Interviewer: An aspartate juts from a helix at this site, met by arginines from an 87-residue minibinder. The target is a nucleotidyltransferase domain-containing protein from Gammaproteobacteria.

Target sequence: MNNFEIRTGLKDRHHRQLIQILTQTKHLDGALLFGSRAIGTYKDSSDIDIALEGNDLGINDLASVIDQLDQTTIPYKVDVLIKHQIENPDLIDHIEKHGIRLL

Starting binder: SEEEEEELEELEELEEELAEIDADLSAAIAAGDAEAIRAIYDRFRELRRRERRTGVSSEEVRKKREKLRLEIYKEYHLVKVMEKKNQ

Predicted starting complex, target first:
């Protein structure tokens, strides 16, 4: 078990599936893991929360990522946000302080 | 044939479920019901898995599904960007 898996509870296989999907996504400049898995308060069934970075990201990019995630073996809900569309300043601050870089 | 009858029945079930999702989505948006939108998101993704598994579809189902897909994902995304704190 590697340090990333210990920190986040995310198995290496699922981490690799996430990276594969993210790296082939157009208009994606970066991605951050946030939420309970980023701060170590996750439970076994906790969501995987991902913030996507990219000024040109739109709903079609988001929908494509979601559809690809549905075809993985990841047993938890994966929630994906476009970072620059977040309106909640507490959430923005959380991501900036605690976000773990995926790309 | 029996196979054609089964395919038509599956197609009718898909069309009915899409129509129900569409109506439930409209009601959830009008009510501002975030929990309903989350449930609709889950229902839609399960319907997509069913469609992929069975291989049964039509041009009419595909068009309705694609329109709903973008609308559902957009509404779910809006729920998430306004709700998430300290996760």
């Amino acid at each position: 078990m590697n340090n990333f898996e210990i920190r986040t509870g995310l198995k290496d296989r699922h981490h690799r599936q996430l990276i594969q999907i993210l790296t082939q996504t157009k208009h994606l400049d970066g991605a951050l893991l946030f939420g309970s898995r980023a701060i170590g308060t996750y439970k076994d069934s906790s969501d995987i929360d991902i913030a996507l970075e990219g000024n040109d990201l739109g709903i079609n990019d988001l929908a494509s990522v979601i559809d690809q995630l549905d075809q993985t073996t990841i047993p938890y809900k994966v929630d994906v946000l476009i970072k620059h569309q977040i309106e909640n300043p507490d959430l923005i601050d959380h991501i900036e302080k605690h976000g773990i870089r995926l790309l | 044939s029996e196979e054609e009858e089964e395919e038509l029945e599956e197609l009718e079930e898909l069309e009915e479920e899409l129509a129900e999702i569409d109506a439930d989505l409209s009601a959830a948006i009008a009510a501002g019901d975030a929990e309903a939108i989350r449930a609709i998101y889950d229902r839609f993704r399960e319907l997509r898995r069913r469609e992929r598994r069975t291989g049964v579809s039509s041009e009419e189902v595909r068009k309705k599904r694609e329109k709903l897909r973008l609308e559902i994902y957009k509404e779910y995304h809006l729920v998430k960007v306004m709700e998430k704190k300290n996760q």

How do they meet?

Designer: That aspartate is target D70, salt-bridged to R45 and R49 on the binder's second helix. The binder's third helix runs past target A63, I66 and D67, across the strand holding D79 and L81, and on to Q85 and I86. All structures here are computed, and every outcome is a prediction from a modeled interface's score, not a measurement. Each trial mutates the template, meaning the best design so far.

Interviewer: What does E35A+K84F do to the binder?

Designer: It gives a predicted gain and becomes the template. In the binder's tail, K84 only grazes target N88, whereas F84 rests against D90, L91 and H94. Binder M82 also picks up target E87 and N88. Position 35, in the second helix, has no lasting contact, so the ring covering a partly hydrophobic patch is the likelier cause, though it isn't tested alone.

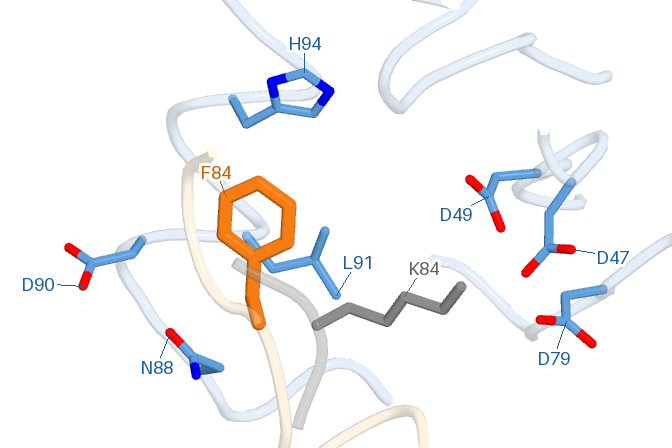
K84F near target D90, L91 and H94, with the old side chain gray, the new one orange and target residues blue. The close-ups each come from a single predicted structure, whose polar contacts are dashed; the text goes by what most predictions agree on, which may be fewer bonds.

Interviewer: What about R38D+V81A?

Designer: The predicted effect is negative. Binder D38 forms a salt bridge with target K77, but shortening V81 in the third helix gives up packing on target Q85 and I86 and backbone hydrogen bonds with E87 and N88. Binder H77 loses contacts too, suggesting that valine helps seat this whole stretch.

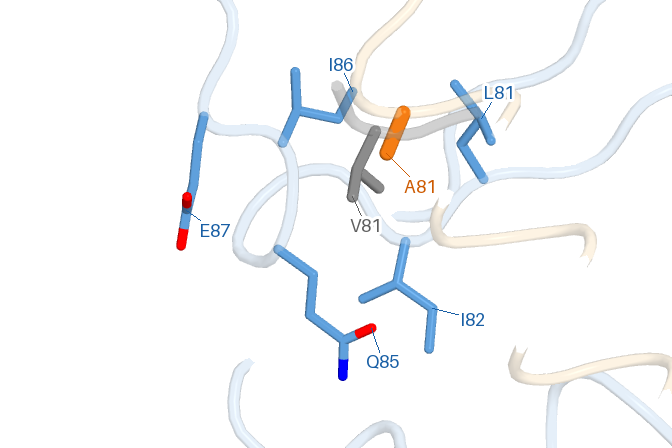
V81A beside target Q85, I86 and E87.

Interviewer: And E7D+V81A+M82K?

Designer: That is far inferior by the score. Binder A81 again hardly reaches the target, and K82 keeps its backbone bond to target N88 but lacks the packing on E87. Position 7, in the first helix, makes no steady contact. The contacts don't explain why this loss is so much larger.

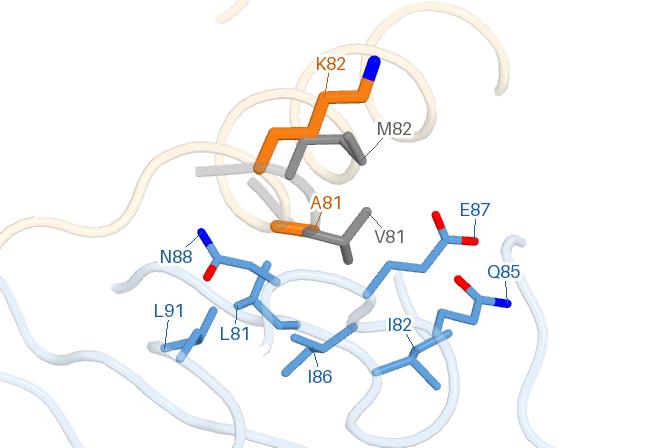
V81A+M82K near target I86, E87 and N88.

Interviewer: How does E2P+E66D+M82K fare?

Designer: It is superior by the score, and all three mutations carry forward. With V81 present, binder K82 retains both the packing on target E87 and the bond to N88, and its charge may suit the glutamate. Binder R69 adds a hydrogen bond to the backbone of target A63. Positions 2 and 66 have no stable contacts, and no single mutation can take the credit.

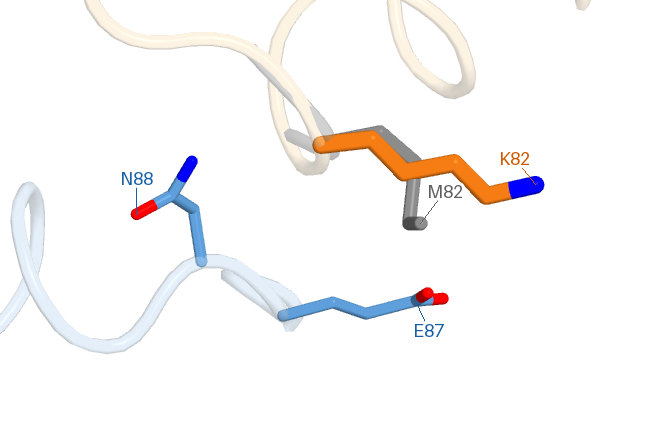
M82K beside target E87 and N88.

Interviewer: What happens with K74S+H77F+K82M?

Designer: A large predicted loss. Binder H77, in the third helix, nestles among target L62, L81, I82 and Q85, hydrogen-bonding to Q85 and the I82 backbone. Phenylalanine keeps much of the packing, but its ring cannot make those bonds. Meanwhile, binder S74 nearly lets go of target I59, and M82 has no steady partner.

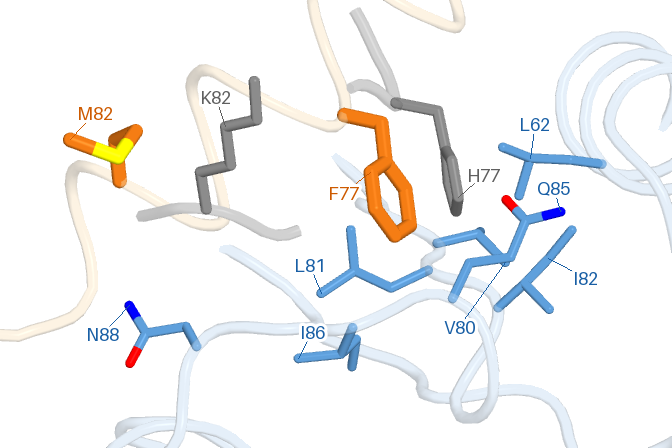
H77F+K82M with target L62, I82, Q85 and N88.

Interviewer: And H77K+F84S+Q87R?

Designer: The predicted effect is strongly negative. The binder has no reliable placement, so the new contacts are unknown. Removing the rings of binder H77 and F84 together plausibly matters more than changing terminal Q87, which only brushes the target.

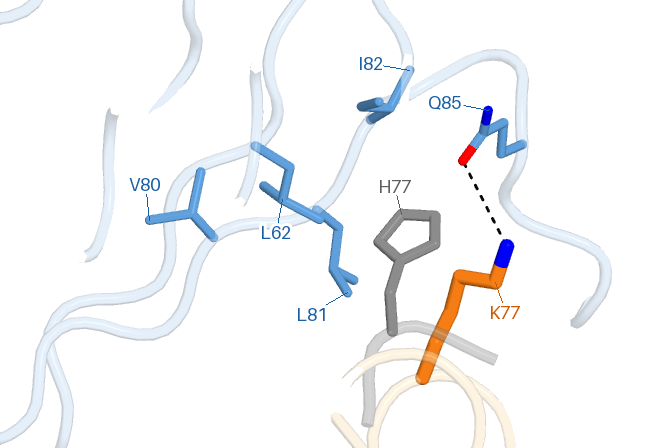
H77K with target L62, L81, I82 and Q85.

Interviewer: What comes of A34S+I72V?

Designer: The score is essentially unchanged, and the template stays. These positions, in the binder's second and third helices, don't engage the target consistently before or after. Binder R45 stops packing against target D70, at little apparent cost.

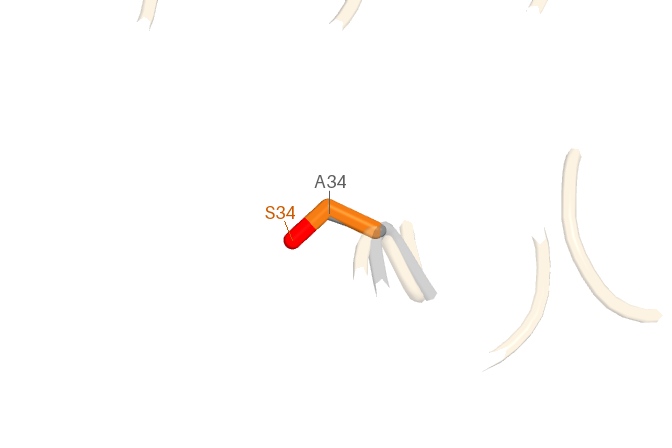
A34S, with no target residue close enough to draw.

Interviewer: What about R45L alone?

Designer: The predicted effect is positive, and L45 joins the template. Leucine gives up a salt bridge to target D70 and only skims I66 and D70. Its neighbors gain, however: binder Y41 packs against target I66, R48 bridges to D67, and R49 leans on D70. Perhaps removing one charge from a crowded arginine cluster lets the others settle.

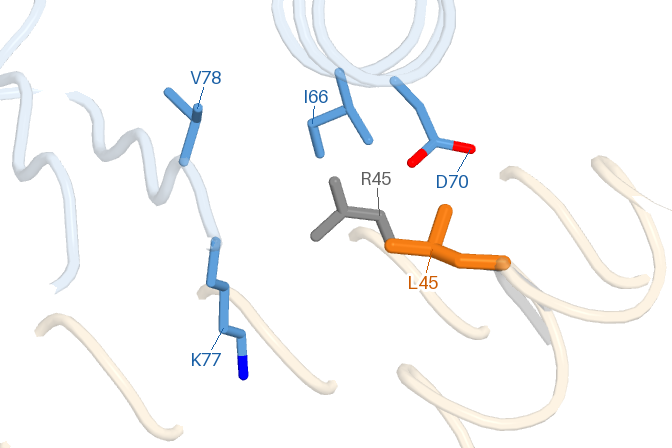
R45L near target I66, D70 and K77.

Interviewer: How does R49N+Y76R compare?

Designer: By the score, it is far inferior. The short, neutral N49 loses the salt bridge to target D70. On the third helix, binder Y76 hydrogen-bonds to both target K77 and D79. Arginine pairs with D79 but brings positive charge close to K77. Either mutation could contribute.

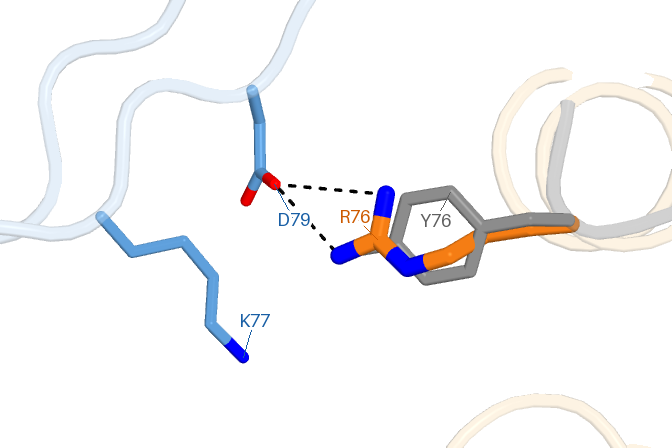
Y76R beside target K77 and D79.

Interviewer: And V81G alone?

Designer: That brings a predicted loss. Glycine forfeits valine's packing on target Q85, I86 and E87, along with its backbone bonds, and binder H77 and K82 lose contacts too. This isolates position 81 and suggests that its side chain holds the backbone where it can bond.

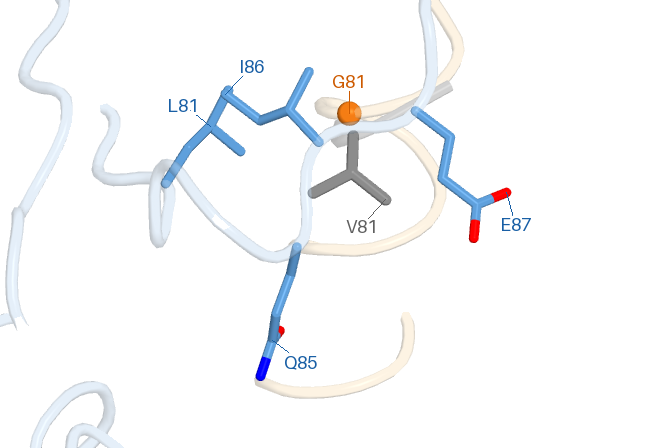
V81G with target Q85, I86 and E87.

Interviewer: What does H77F+V81L+K82M give?

Designer: A large predicted loss. Binder F77 loses histidine's hydrogen bonds and lies along target D79, V80 and L81. The new leucine only grazes target N88 and L91, and binder M82 disengages. Hydrophobicity alone seems insufficient here, though leucine's own effect isn't separated.

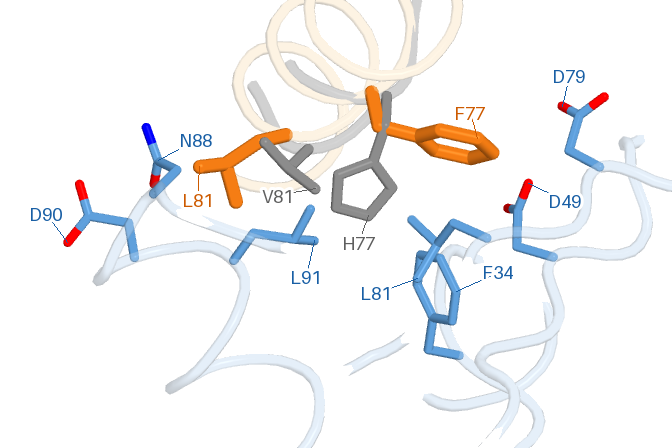
H77F+V81L near target D79, L81 and N88, with the old binder laid onto the new pose.

Interviewer: What about H77N alone?

Designer: It is inferior by the score. Asparagine still touches target L62 and bonds to Q85, but loses the packing on L81, I82 and Q85 and the bond to the I82 backbone. Histidine probably suits this spot because it combines a ring's surface with polar nitrogens.

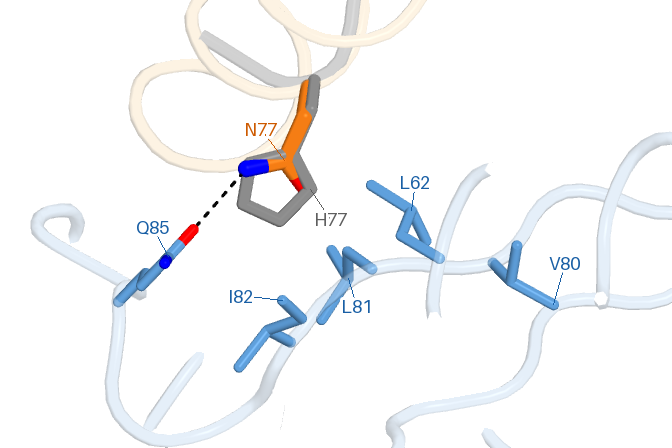
H77N among target L62, L81, I82 and Q85.

Interviewer: And the trial with R48K+R52M+Y73A?

Designer: Its predicted effect is strongly negative. Binder K48 preserves the salt bridge to target D67. M52, though, loses arginine's bonds to target D70 and its packing on Q71. Binder A73 reaches only target A63, where tyrosine also covers I66 and bonds to D67. Those two mutations are the likelier causes.

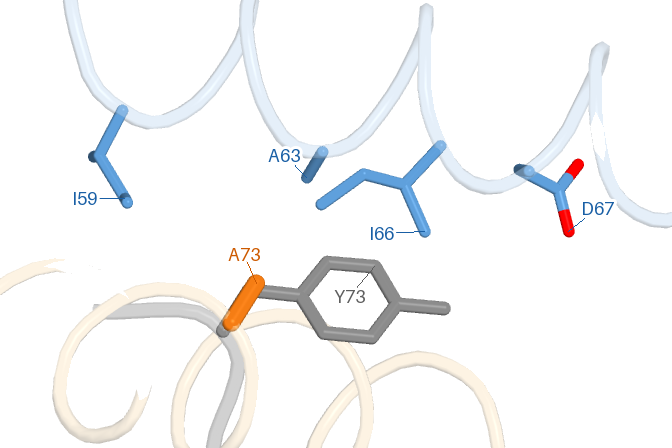
Y73A facing target A63, I66 and D67.

Interviewer: How about Y76R+K82Y?

Designer: The predicted loss is large. Binder R76 again bridges to target D79 without tyrosine's bond to K77, while Y82 loses hold of target E87 and N88. Tyrosine's neutral hydroxyl may better serve neighboring opposite charges at position 76, but Y76R isn't isolated.

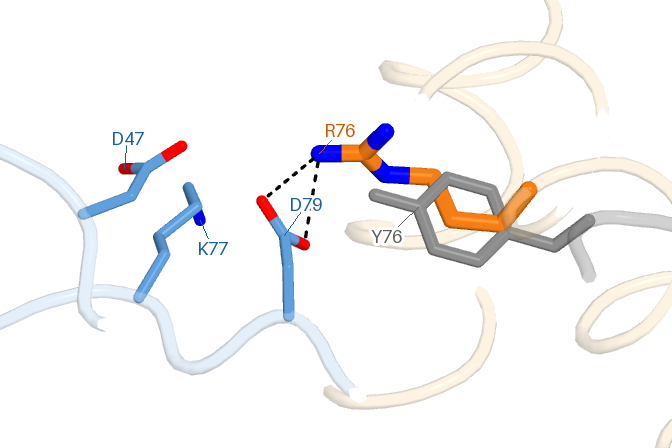
Y76R with target D47, K77 and D79.

Interviewer: What follows from R49F+R52E+L70H?

Designer: It is far inferior by the score, with no dependable pose to interpret. Both arginines that bridge to target D70 are gone, and E52 could repel that aspartate. Binder L70 only skirts target I59, N60 and A63, so histidine's part is unclear.

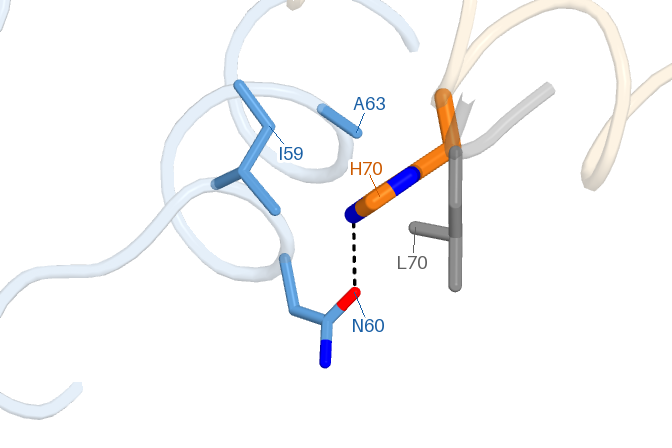
L70H near target I59, N60 and A63.

Interviewer: And R52L+K82W+F84Y?

Designer: The predicted effect is negative. Binder L52 still meets target Q71 but cannot bond to D70 as arginine does, and nearby R48 and R49 lose contacts. Binder W82 preserves lysine's contacts. Y84 keeps target D90 but leaves L91 and H94, perhaps because its hydroxyl fits poorly.

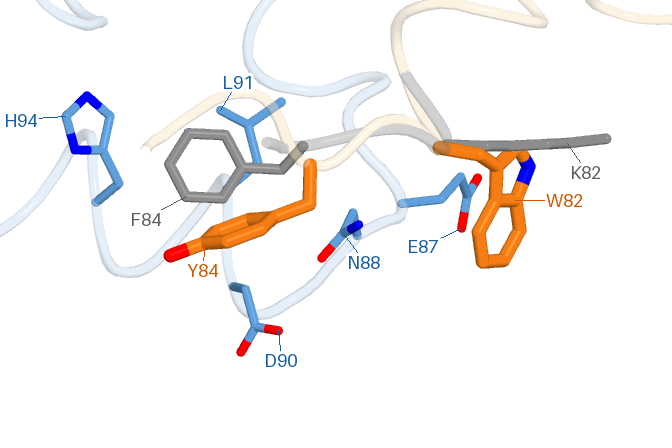
K82W+F84Y with target E87, D90, L91 and H94.

Interviewer: Where does R52K+F84H land?

Designer: It is inferior by the score, despite new contacts from binder E83 and K85. K52 keeps the charge yet loses target D70, hinting that arginine's reach and bonding geometry matter. The more polar H84 only brushes target N88 and D90. The two effects can't be separated.

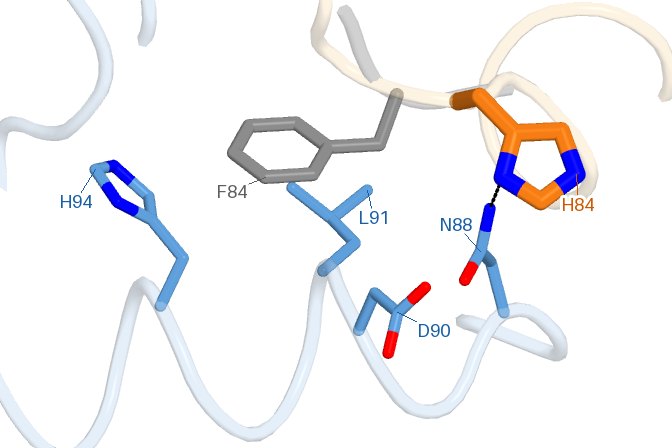
F84H near target N88, D90, L91 and H94.

Interviewer: What about L70W+V81S?

Designer: That gives a large predicted loss. Binder W70 gains packing on target I59, but small, polar S81 keeps only a backbone bond to N88. Binder Y41, Y73 and H77 all lose some packing, so the added bulk, the missing valine or both may shift the helices.

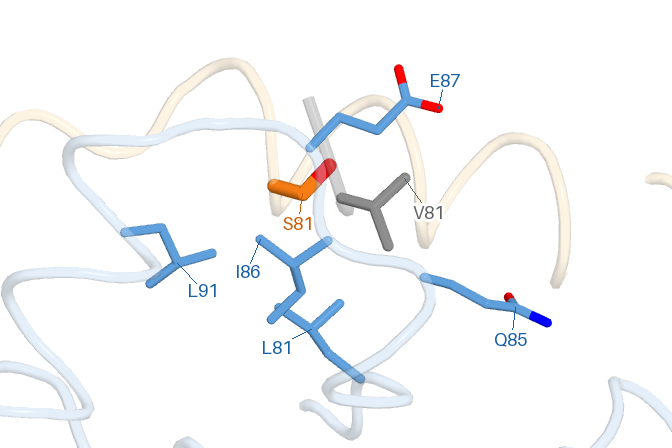
V81S beside target Q85, I86 and E87.

Interviewer: And L45A alone?

Designer: The predicted effect is negative. Alanine loses leucine's light touch on target I66, while binder Y41 stops packing on I66 and Y73 on target D67. Leucine's bulk apparently supports those tyrosines, despite making little contact itself.

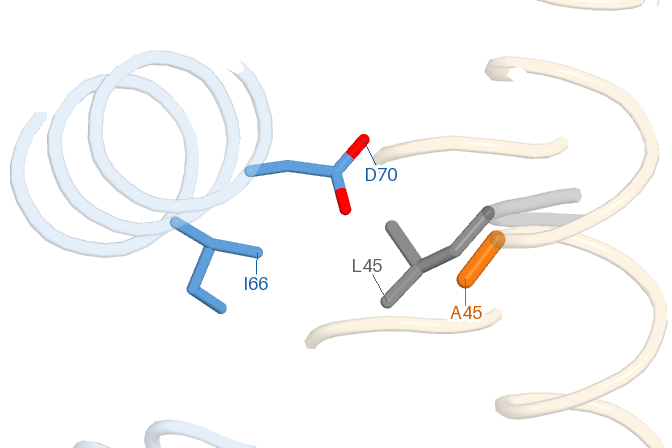
L45A near target I66 and D70.

Interviewer: Which design is best overall?

Designer: The template carrying E2P+E35A+R45L+E66D+M82K+K84F. It is far superior to the start by the score, and its interface is confidently predicted.

Final binder: SPEEEEELEELEELEEELAEIDADLSAAIAAGDAAAIRAIYDRFLELRRRERRTGVSSEEVRKKRDKLRLEIYKEYHLVKVKEFKNQ

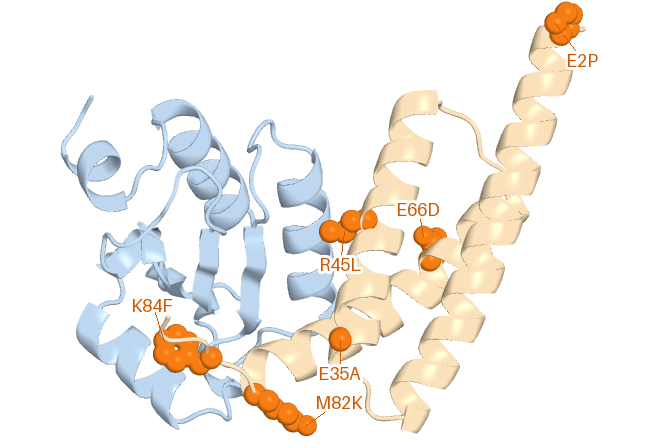
The final complex, with the target pale blue, the binder pale orange and side chains that differ from the start as orange spheres.

Interviewer: What does this target want from a binder?

Designer: Along the target's helix, the predictions favor binder arginines at 48 and 69 for D67, and at 49 and 52 for D70. Binder Y41 and Y73 cover target I66, and the supporting position 45 does better with leucine than with arginine or alanine.

Across the target's strand and beyond, they favor binder Y76 bonding to K77 and D79, and histidine at 77 both packing and bonding at target I82 and Q85. Valine at 81 fits against target Q85 through E87, lysine at 82 accompanies it, and phenylalanine at 84 covers target L91 and H94.

They disfavor stripping the side chain from binder V81 or trading H77's ring for an amide. From combined mutations, and so less certainly, they also disfavor removing the arginines at 49 and 52, shrinking Y73, placing positive charge at 76 or making position 84 more polar.